User: A loop tryptophan is the landmark of this site on human Rho GTPase-activating protein SYDE2. How does my nanobody sit against it?

Target: IDAFRHYSFSDQPKCSQYISGLMSVHFYGAEDLKPPRIDSKDVFCAIQVDSVNKARTALLTCRTTFLDMDHTFNIEIENAQHLKLVVFSWEPTPRKNRVCCHGTVVLPTLFRVTKTHQLA

Starting nanobody: QVQLVESGGGMVQPGGSLRLSCAASGFTFSSYWMSWVRRAPGKGPEWVSSIYSGGSETLYADSVKGRFTISRDNAKNTLYLQMNSLKPEDTALYYCAKEYTEGDKYFMQWGQGTQVTVSS

Backbone model:
């Protein structure tokens, strides 16, 4: 809620219409992951644009608290304001799902918006 | 009530082909990523393939790339897996899975599975 009040681009009239196009996002890895279990686990990475899932990776084996990868997401965006990368633990039971880490990148280069995605 | 009903499994010889189907109901099928997950004897679940909600992007585990093809028919609420050049290591119970995220939480629902057995 307060994250939207940190959004200060009202003086950017050309960016107020929309940010659209084809975007390539290069993702090299993650550190300080929170393993939900003891040892290795499968994870996947997803890109969310304005809280909508746009793309994901295949599953990768993550052995410790870091993930080393080289992946390019090619996504089409329309009227986008926020891009969030999330590393999910893949747990094929309905009992538990976890976020290992996430980050938020401000899509409009003329705006600086940092948003922590709030979960219910 | 979400229902996922897999079919099309059976017994084949190495090098053979099978096409799995998954009938989906109880949710807006066209809005969700869908996946195939398999469980081989003595092993835990293994992700096989995923397809984006619109069908334009497909992802495969390295062990099945080039041999398996995932597809969907959103008008018929049906997910497919074409399996070619089958190997004994493909023997498993194959599940259709609805995967989705809500914020930074990840969820999976799956059916009862269809058995694929590859042996001479």
């Amino acid at each position: 809620i307060d994250a939207f009040r940190h959004y200060s681009f009202s003086d950017q009239p050309k960016c107020s219409q929309y940010i659209s196009g084809l975007m390539s996002v290069h993702f090299y890895g993650a550190e300080d992951l929170k393993p939900p279990r003891i040892d290795s686990k499968d994870v996947f990475c997803a890109i969310q644009v304005d809280s909508v899932n746009k793309a994901r990776t295949a599953l990768l084996t993550c052995r410790t608290t870091f993930l080393d990868m080289d992946h390019t997401f090619n996504i089409e965006i329309e009227n986008a304001q926020h891009l969030k990368l999330v590393v999910f633990s893949w747990e094929p039971t309905p009992r538990k799902n976890r976020v290992c880490c996430h980050g938020t990148v401000v899509l409009p280069t003329l705006f600086r918006v940092t948003k922590t995605h709030q979960l219910a | 009530q979400v229902q996922l009903v897999e079919s099309g499994g059976g017994m084949v010889q190495p090098g053979g082909s099978l096409r799995l189907s998954c009938a989906a109901s109880g949710f807006t099928f066209s809005s969700y990523w869908m996946s195939w997950v398999r469980r081989a004897p003595g092993k835990g679940p293994e992700w096989v393939s995923s397809i984006y909600s619109g069908g334009s992007e497909t992802l495969y585990a390295d062990s099945v790339k080039g041999r398996f093809t995932i597809s969907r028919d959103n008008a018929k609420n049906t997910l497919y897996l074409q399996m070619n050049s089958l190997k004994p290591e493909d023997t498993a119970l194959y599940y259709c899975a609805k995967e989705y995220t809500e914020g930074d939480k990840y969820f999976m629902q799956w059916g009862q599975g269809t058995q694929v057995t590859v042996s001479s």

Model: These structures and binding effects are computed, not measured, and may be mistaken. With each chain numbered sequentially, the landmark is target Trp90, which meets binder Val37, Trp47 and Met108. Target Arg56 forms a salt bridge with binder Glu99 and lies against binder Trp33 and Leu59. This design is our first reference, the best so far against which a candidate is judged.

User: Is complex formation favoured or disfavoured by mutating binder serine 50 to asparagine?

Model: Disfavoured, in the prediction. Ser50, in CDR2, only grazes target Arg56. Asparagine may be too bulky here, but the candidate has no reliable pose to confirm that.

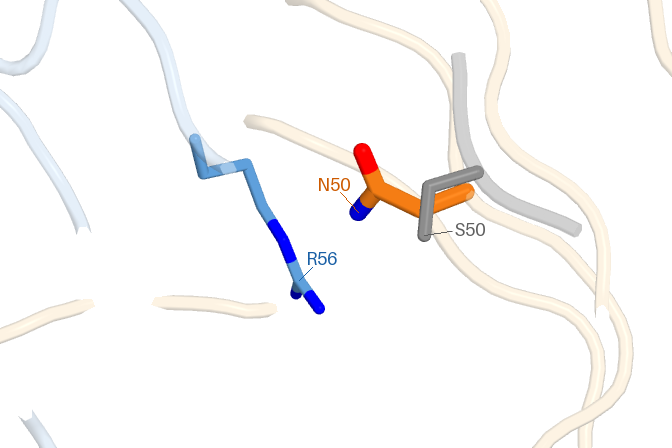
Serine 50 to asparagine beside target Arg56, with the old side chain gray, the new one orange and target residues blue. These views use one predicted model apiece and draw its polar contacts as dashes; the discussion ignores those that don't recur across predictions.

User: Suppose threonine 101 to isoleucine were present. Would the nanobody become a poorer binder?

Model: No, it is predicted to be about as good as before. Thr101, in CDR3, rests against target Phe88. Isoleucine cannot be placed with confidence, and its extra hydrophobic surface brings no evident benefit, so threonine stays.

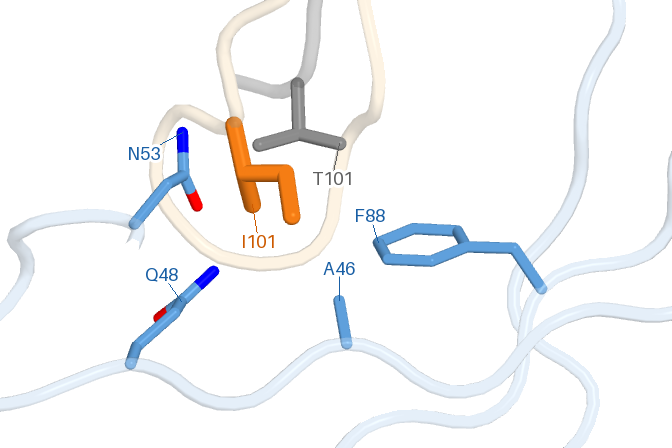
Threonine 101 to isoleucine, with target Ala46, Gln48, Asn53 and Phe88.

User: Does methionine 108 to leucine leave binding unchanged?

Model: Yes, predicted binding is essentially unchanged. Met108, in CDR3, leans on target Trp90. One aliphatic side chain plausibly substitutes for another, though the new pose is uncertain. The reference stands.

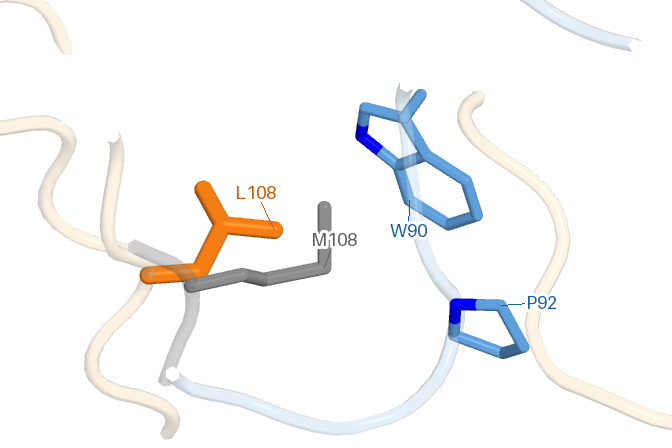
Methionine 108 to leucine, with target Trp90 and Pro92.

User: Characterise the effect of methionine 108 to phenylalanine on binding.

Model: Favourable: modelled binding improves, and this candidate becomes the reference. Phe108 keeps the contact with target Trp90 and also reaches target Phe44, suggesting that a ring fills this aromatic patch better than an aliphatic chain. Elsewhere, binder Ser50 gains a hydrogen bond to target Arg56, while binder Thr101 leaves target Phe88.

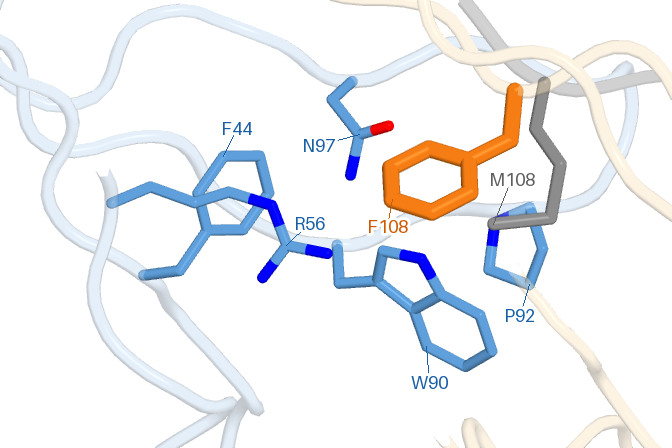
Methionine 108 to phenylalanine, with target Phe44, Arg56, Trp90, Pro92 and Asn97.

User: Would leucine 59 to glutamine strengthen the binder's grip?

Model: No, computed binding stays roughly where it is, and leucine is retained. In CDR2, binder Leu59 lies against target Arg56, whereas glutamine hydrogen-bonds to that arginine and touches target Ala58. The pose shifts, adding CDR3 contacts with target Gln48 and Asn53 but costing binder Trp33 and Tyr52 some packing. The gains and losses may cancel.

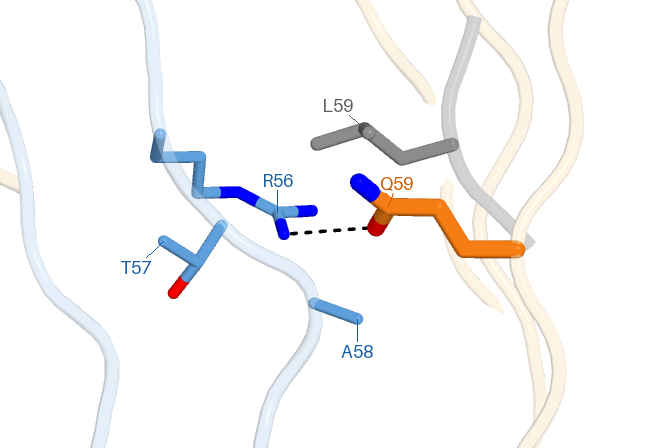
Leucine 59 to glutamine, with target Arg56, Thr57 and Ala58.

User: Is complex formation favoured or disfavoured by aspartate 104 to histidine?

Model: It is predicted to be disfavoured. In the reference, Asp104 of CDR3 merely brushes target Phe88, and the histidine candidate has no dependable pose. The contacts do not explain this loss.

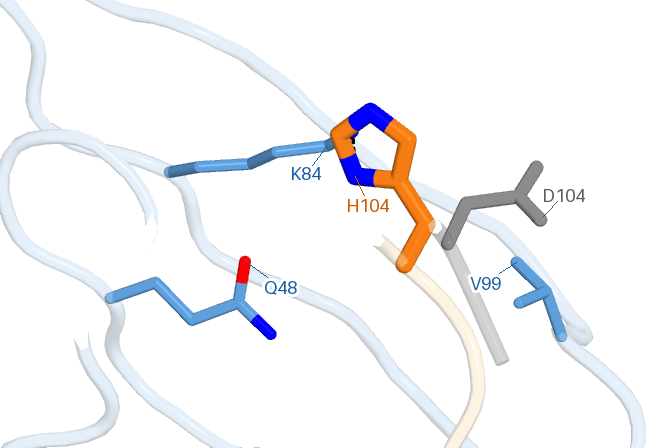
Aspartate 104 to histidine, with target Gln48, Lys84 and Val99.

User: Suppose we mutate glutamate 99 to serine. Would that make a poorer binder?

Model: Yes, a far poorer one, by prediction. Glu99, in CDR3, pairs with the positive charge of target Arg56. Serine is short and neutral, so losing that salt bridge is the likely cause, although the candidate's placement is uncertain.

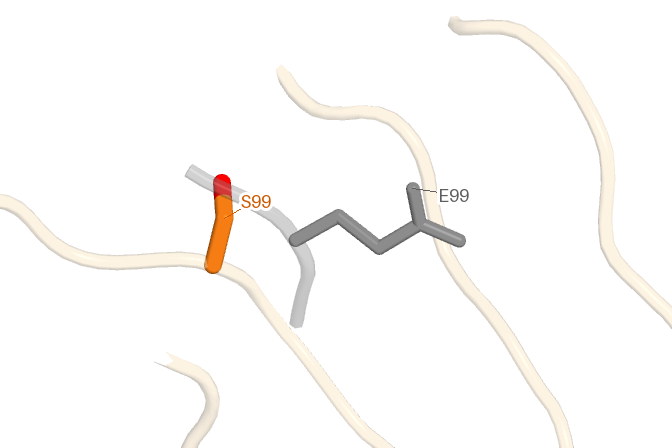
Glutamate 99 to serine, with the old binder laid onto the new pose and no target residues drawn.

User: Does glutamine 109 to glutamate leave binding unchanged?

Model: No, predicted binding goes up sharply, and the mutation joins Phe108 in the reference. Gln109, in CDR3, has no lasting target contact, whereas glutamate settles against target Arg98. A negative charge probably suits this basic stretch, which includes target Arg95 and Lys96. The backbone of binder Pro45 also gains a hydrogen bond to target Trp90, and binder Leu59 and Lys105 pick up target Thr57 and His102, respectively.

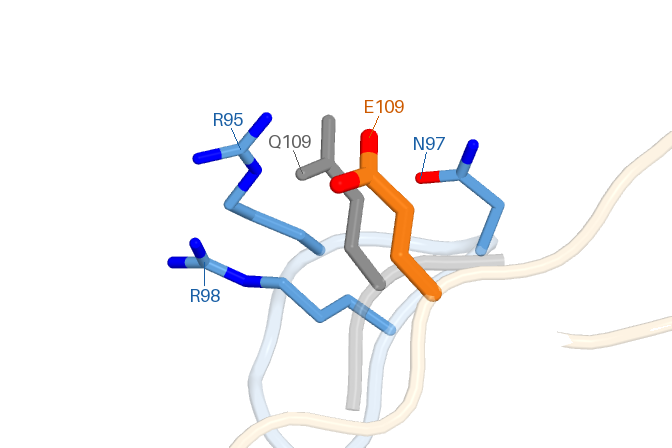
Glutamine 109 to glutamate, with target Arg95, Asn97 and Arg98.

User: Characterise what tyrosine 106 to glutamine does to binding.

Model: Very unfavourable: modelled binding suffers badly. Tyr106, in CDR3, sits against target Phe44 and Phe88, and its backbone hydrogen-bonds to that of target Cys101. Of these partners glutamine keeps only Phe44, and its backbone bonds to target Asn97 instead. The nanobody shifts, with binder Trp33 trading target Lys54 and Ala55 for Phe44. The tyrosine ring seems to help hold CDR3 in position.

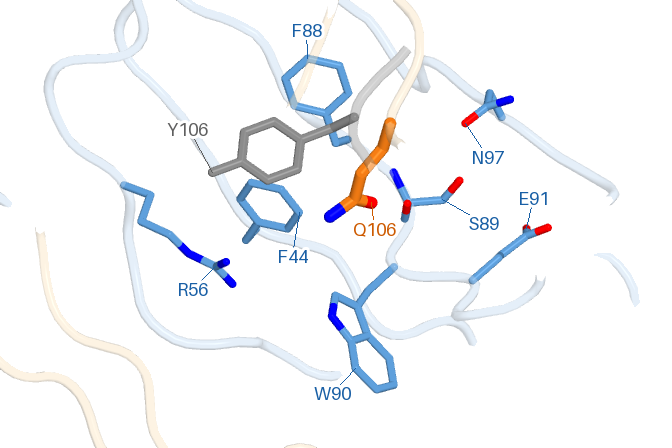
Tyrosine 106 to glutamine, with target residues including Phe44, Phe88, Trp90 and Asn97.

User: Would tyrosine 106 to histidine strengthen the grip?

Model: No, it greatly weakens the predicted grip. Histidine still touches target Phe44 and Phe88, but its backbone partner switches from target Cys101 to Asn97. The pose moves, and despite new polar contacts elsewhere, binder Pro45 and Ser50 lose their hydrogen bonds to the target. A smaller, more polar ring apparently cannot replace tyrosine.

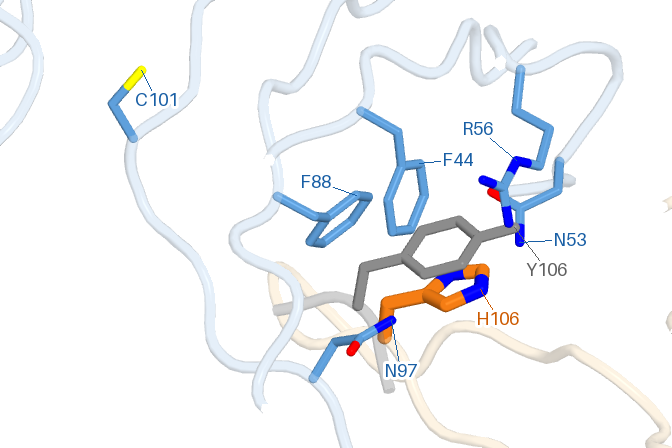
Tyrosine 106 to histidine, with target residues including Phe44, Phe88, Asn97 and Cys101.

User: Is complex formation favoured or disfavoured by phenylalanine 108 to asparagine?

Model: Strongly disfavoured, as computed. In the reference, Phe108 nestles among target Phe44, Trp90 and Cys101 and pairs its backbone with that of target Val99. Asparagine exchanges all this for a hydrogen bond to the backbone of target Glu91, in an altered pose. The patch seems to prefer an aromatic ring, accept methionine or leucine, and accommodate a small polar amide poorly.

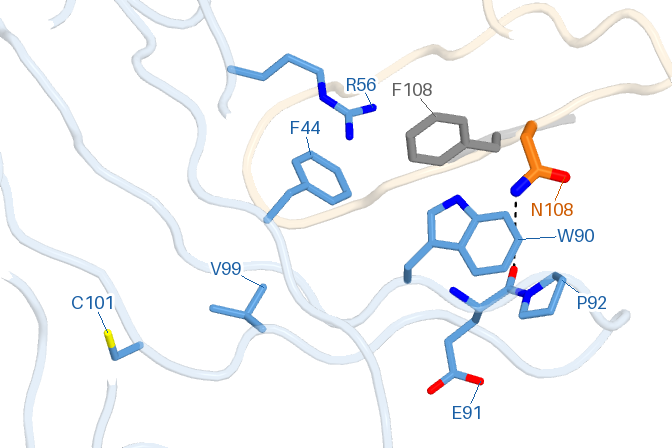
Phenylalanine 108 to asparagine, with target residues including Phe44, Trp90, Glu91, Val99 and Cys101.

User: Suppose lysine 105 to isoleucine were present. Would the nanobody bind more poorly?

Model: No, it is expected to bind better, and Ile105 is carried into the reference. Both side chains at this CDR3 position touch target Cys100 and His102, so the contacts alone do not explain the gain. Possibly a branched hydrophobic group fits that strand better, or removing a positive charge helps near the target's basic stretch.

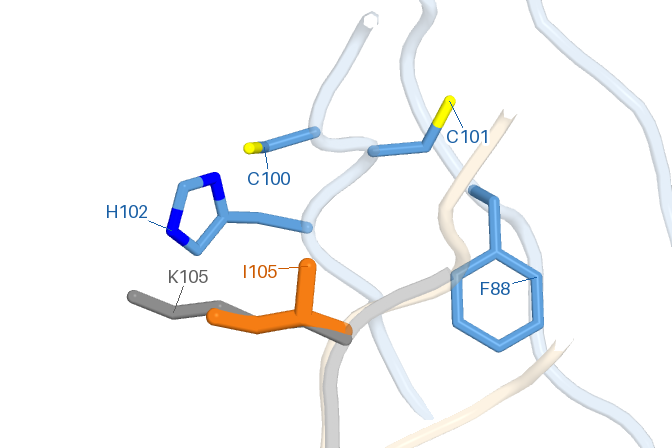
Lysine 105 to isoleucine, with target Phe88, Cys100, Cys101 and His102.

User: Does tryptophan 33 to glutamate leave binding unchanged?

Model: No, predicted binding falls steeply. Trp33, in CDR1, spreads across target Asn53, Lys54, Ala55 and Arg56. No trustworthy pose emerges with glutamate, but a smaller, charged side chain presumably cannot replace that broad surface, even with basic residues nearby.

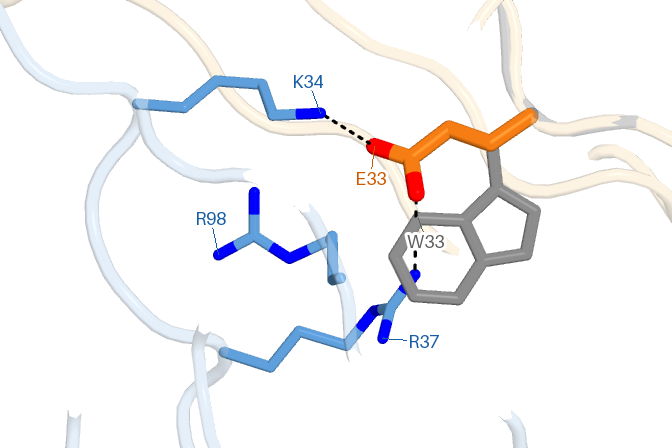
Tryptophan 33 to glutamate, with the old binder laid onto the new pose and target Lys34, Arg37 and Arg98 drawn.

User: Characterise the effect of tryptophan 33 to leucine.

Model: Unfavourable: computed binding suffers, so tryptophan stays. Of the target stretch from Asn53 to Arg56, leucine reaches only Arg56. New contacts from binder Leu59, Tyr106 and Phe108 do not make up the difference. Together with the glutamate result, this suggests that the position needs the ring's breadth as well as its hydrophobicity.

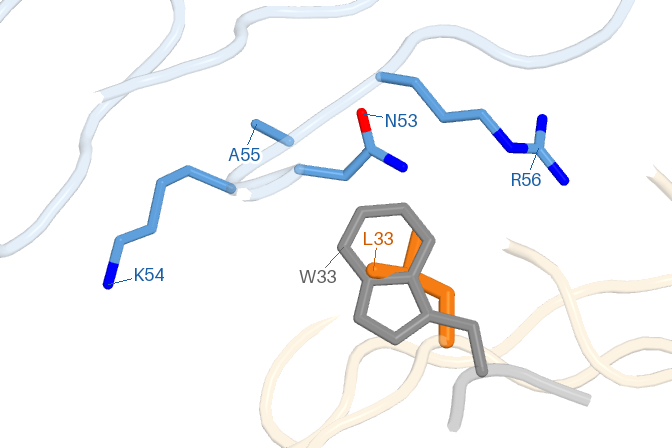
Tryptophan 33 to leucine, with target Asn53, Lys54, Ala55 and Arg56.

User: Which candidate ranks highest overall?

Model: The one combining methionine 108 to phenylalanine, glutamine 109 to glutamate and lysine 105 to isoleucine. It is predicted to bind far better than the starting nanobody, and its interface is modelled with confidence.

Its sequence: QVQLVESGGGMVQPGGSLRLSCAASGFTFSSYWMSWVRRAPGKGPEWVSSIYSGGSETLYADSVKGRFTISRDNAKNTLYLQMNSLKPEDTALYYCAKEYTEGDIYFFEWGQGTQVTVSS

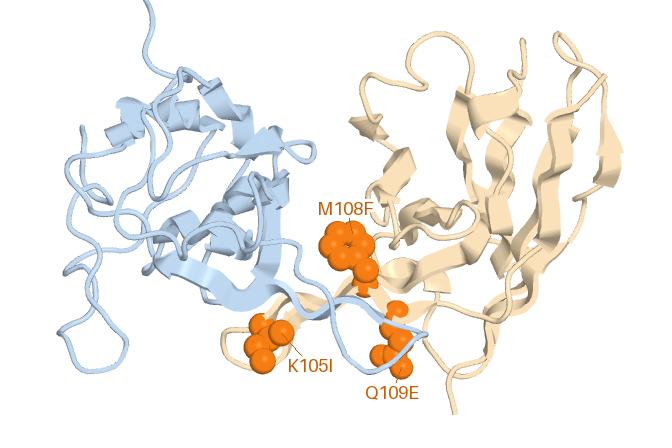
The whole final complex, with the target pale blue, the binder pale orange and side chains that differ from the start as orange spheres.

User: What does this target want from a binder?

Model: The predictions favour a CDR3 that runs along the target from Asn97 to His102, held by backbone hydrogen bonds from binder Tyr106, Phe108 and the adjoining framework Trp110. They favour large aromatic rings at binder positions 106 and 108, facing target Phe44, Phe88 and Trp90, with framework Val37, Pro45 and Trp47 also surrounding that tryptophan. Isoleucine is preferred to lysine at 105, and glutamate to glutamine at 109, where the final model shows a salt bridge to target Arg95.

Around target Arg56, they favour a broad ring at binder position 33, an acid at 99 and a small hydrogen-bonding serine at 50. Binder positions 59 and 101 each tolerate the one substitution tried. For predicted binding, avoid asparagine at 50, histidine at 104 and leucine at 33, and above all avoid removing the charge at 99 or putting smaller, polar side chains at 33, 106 or 108.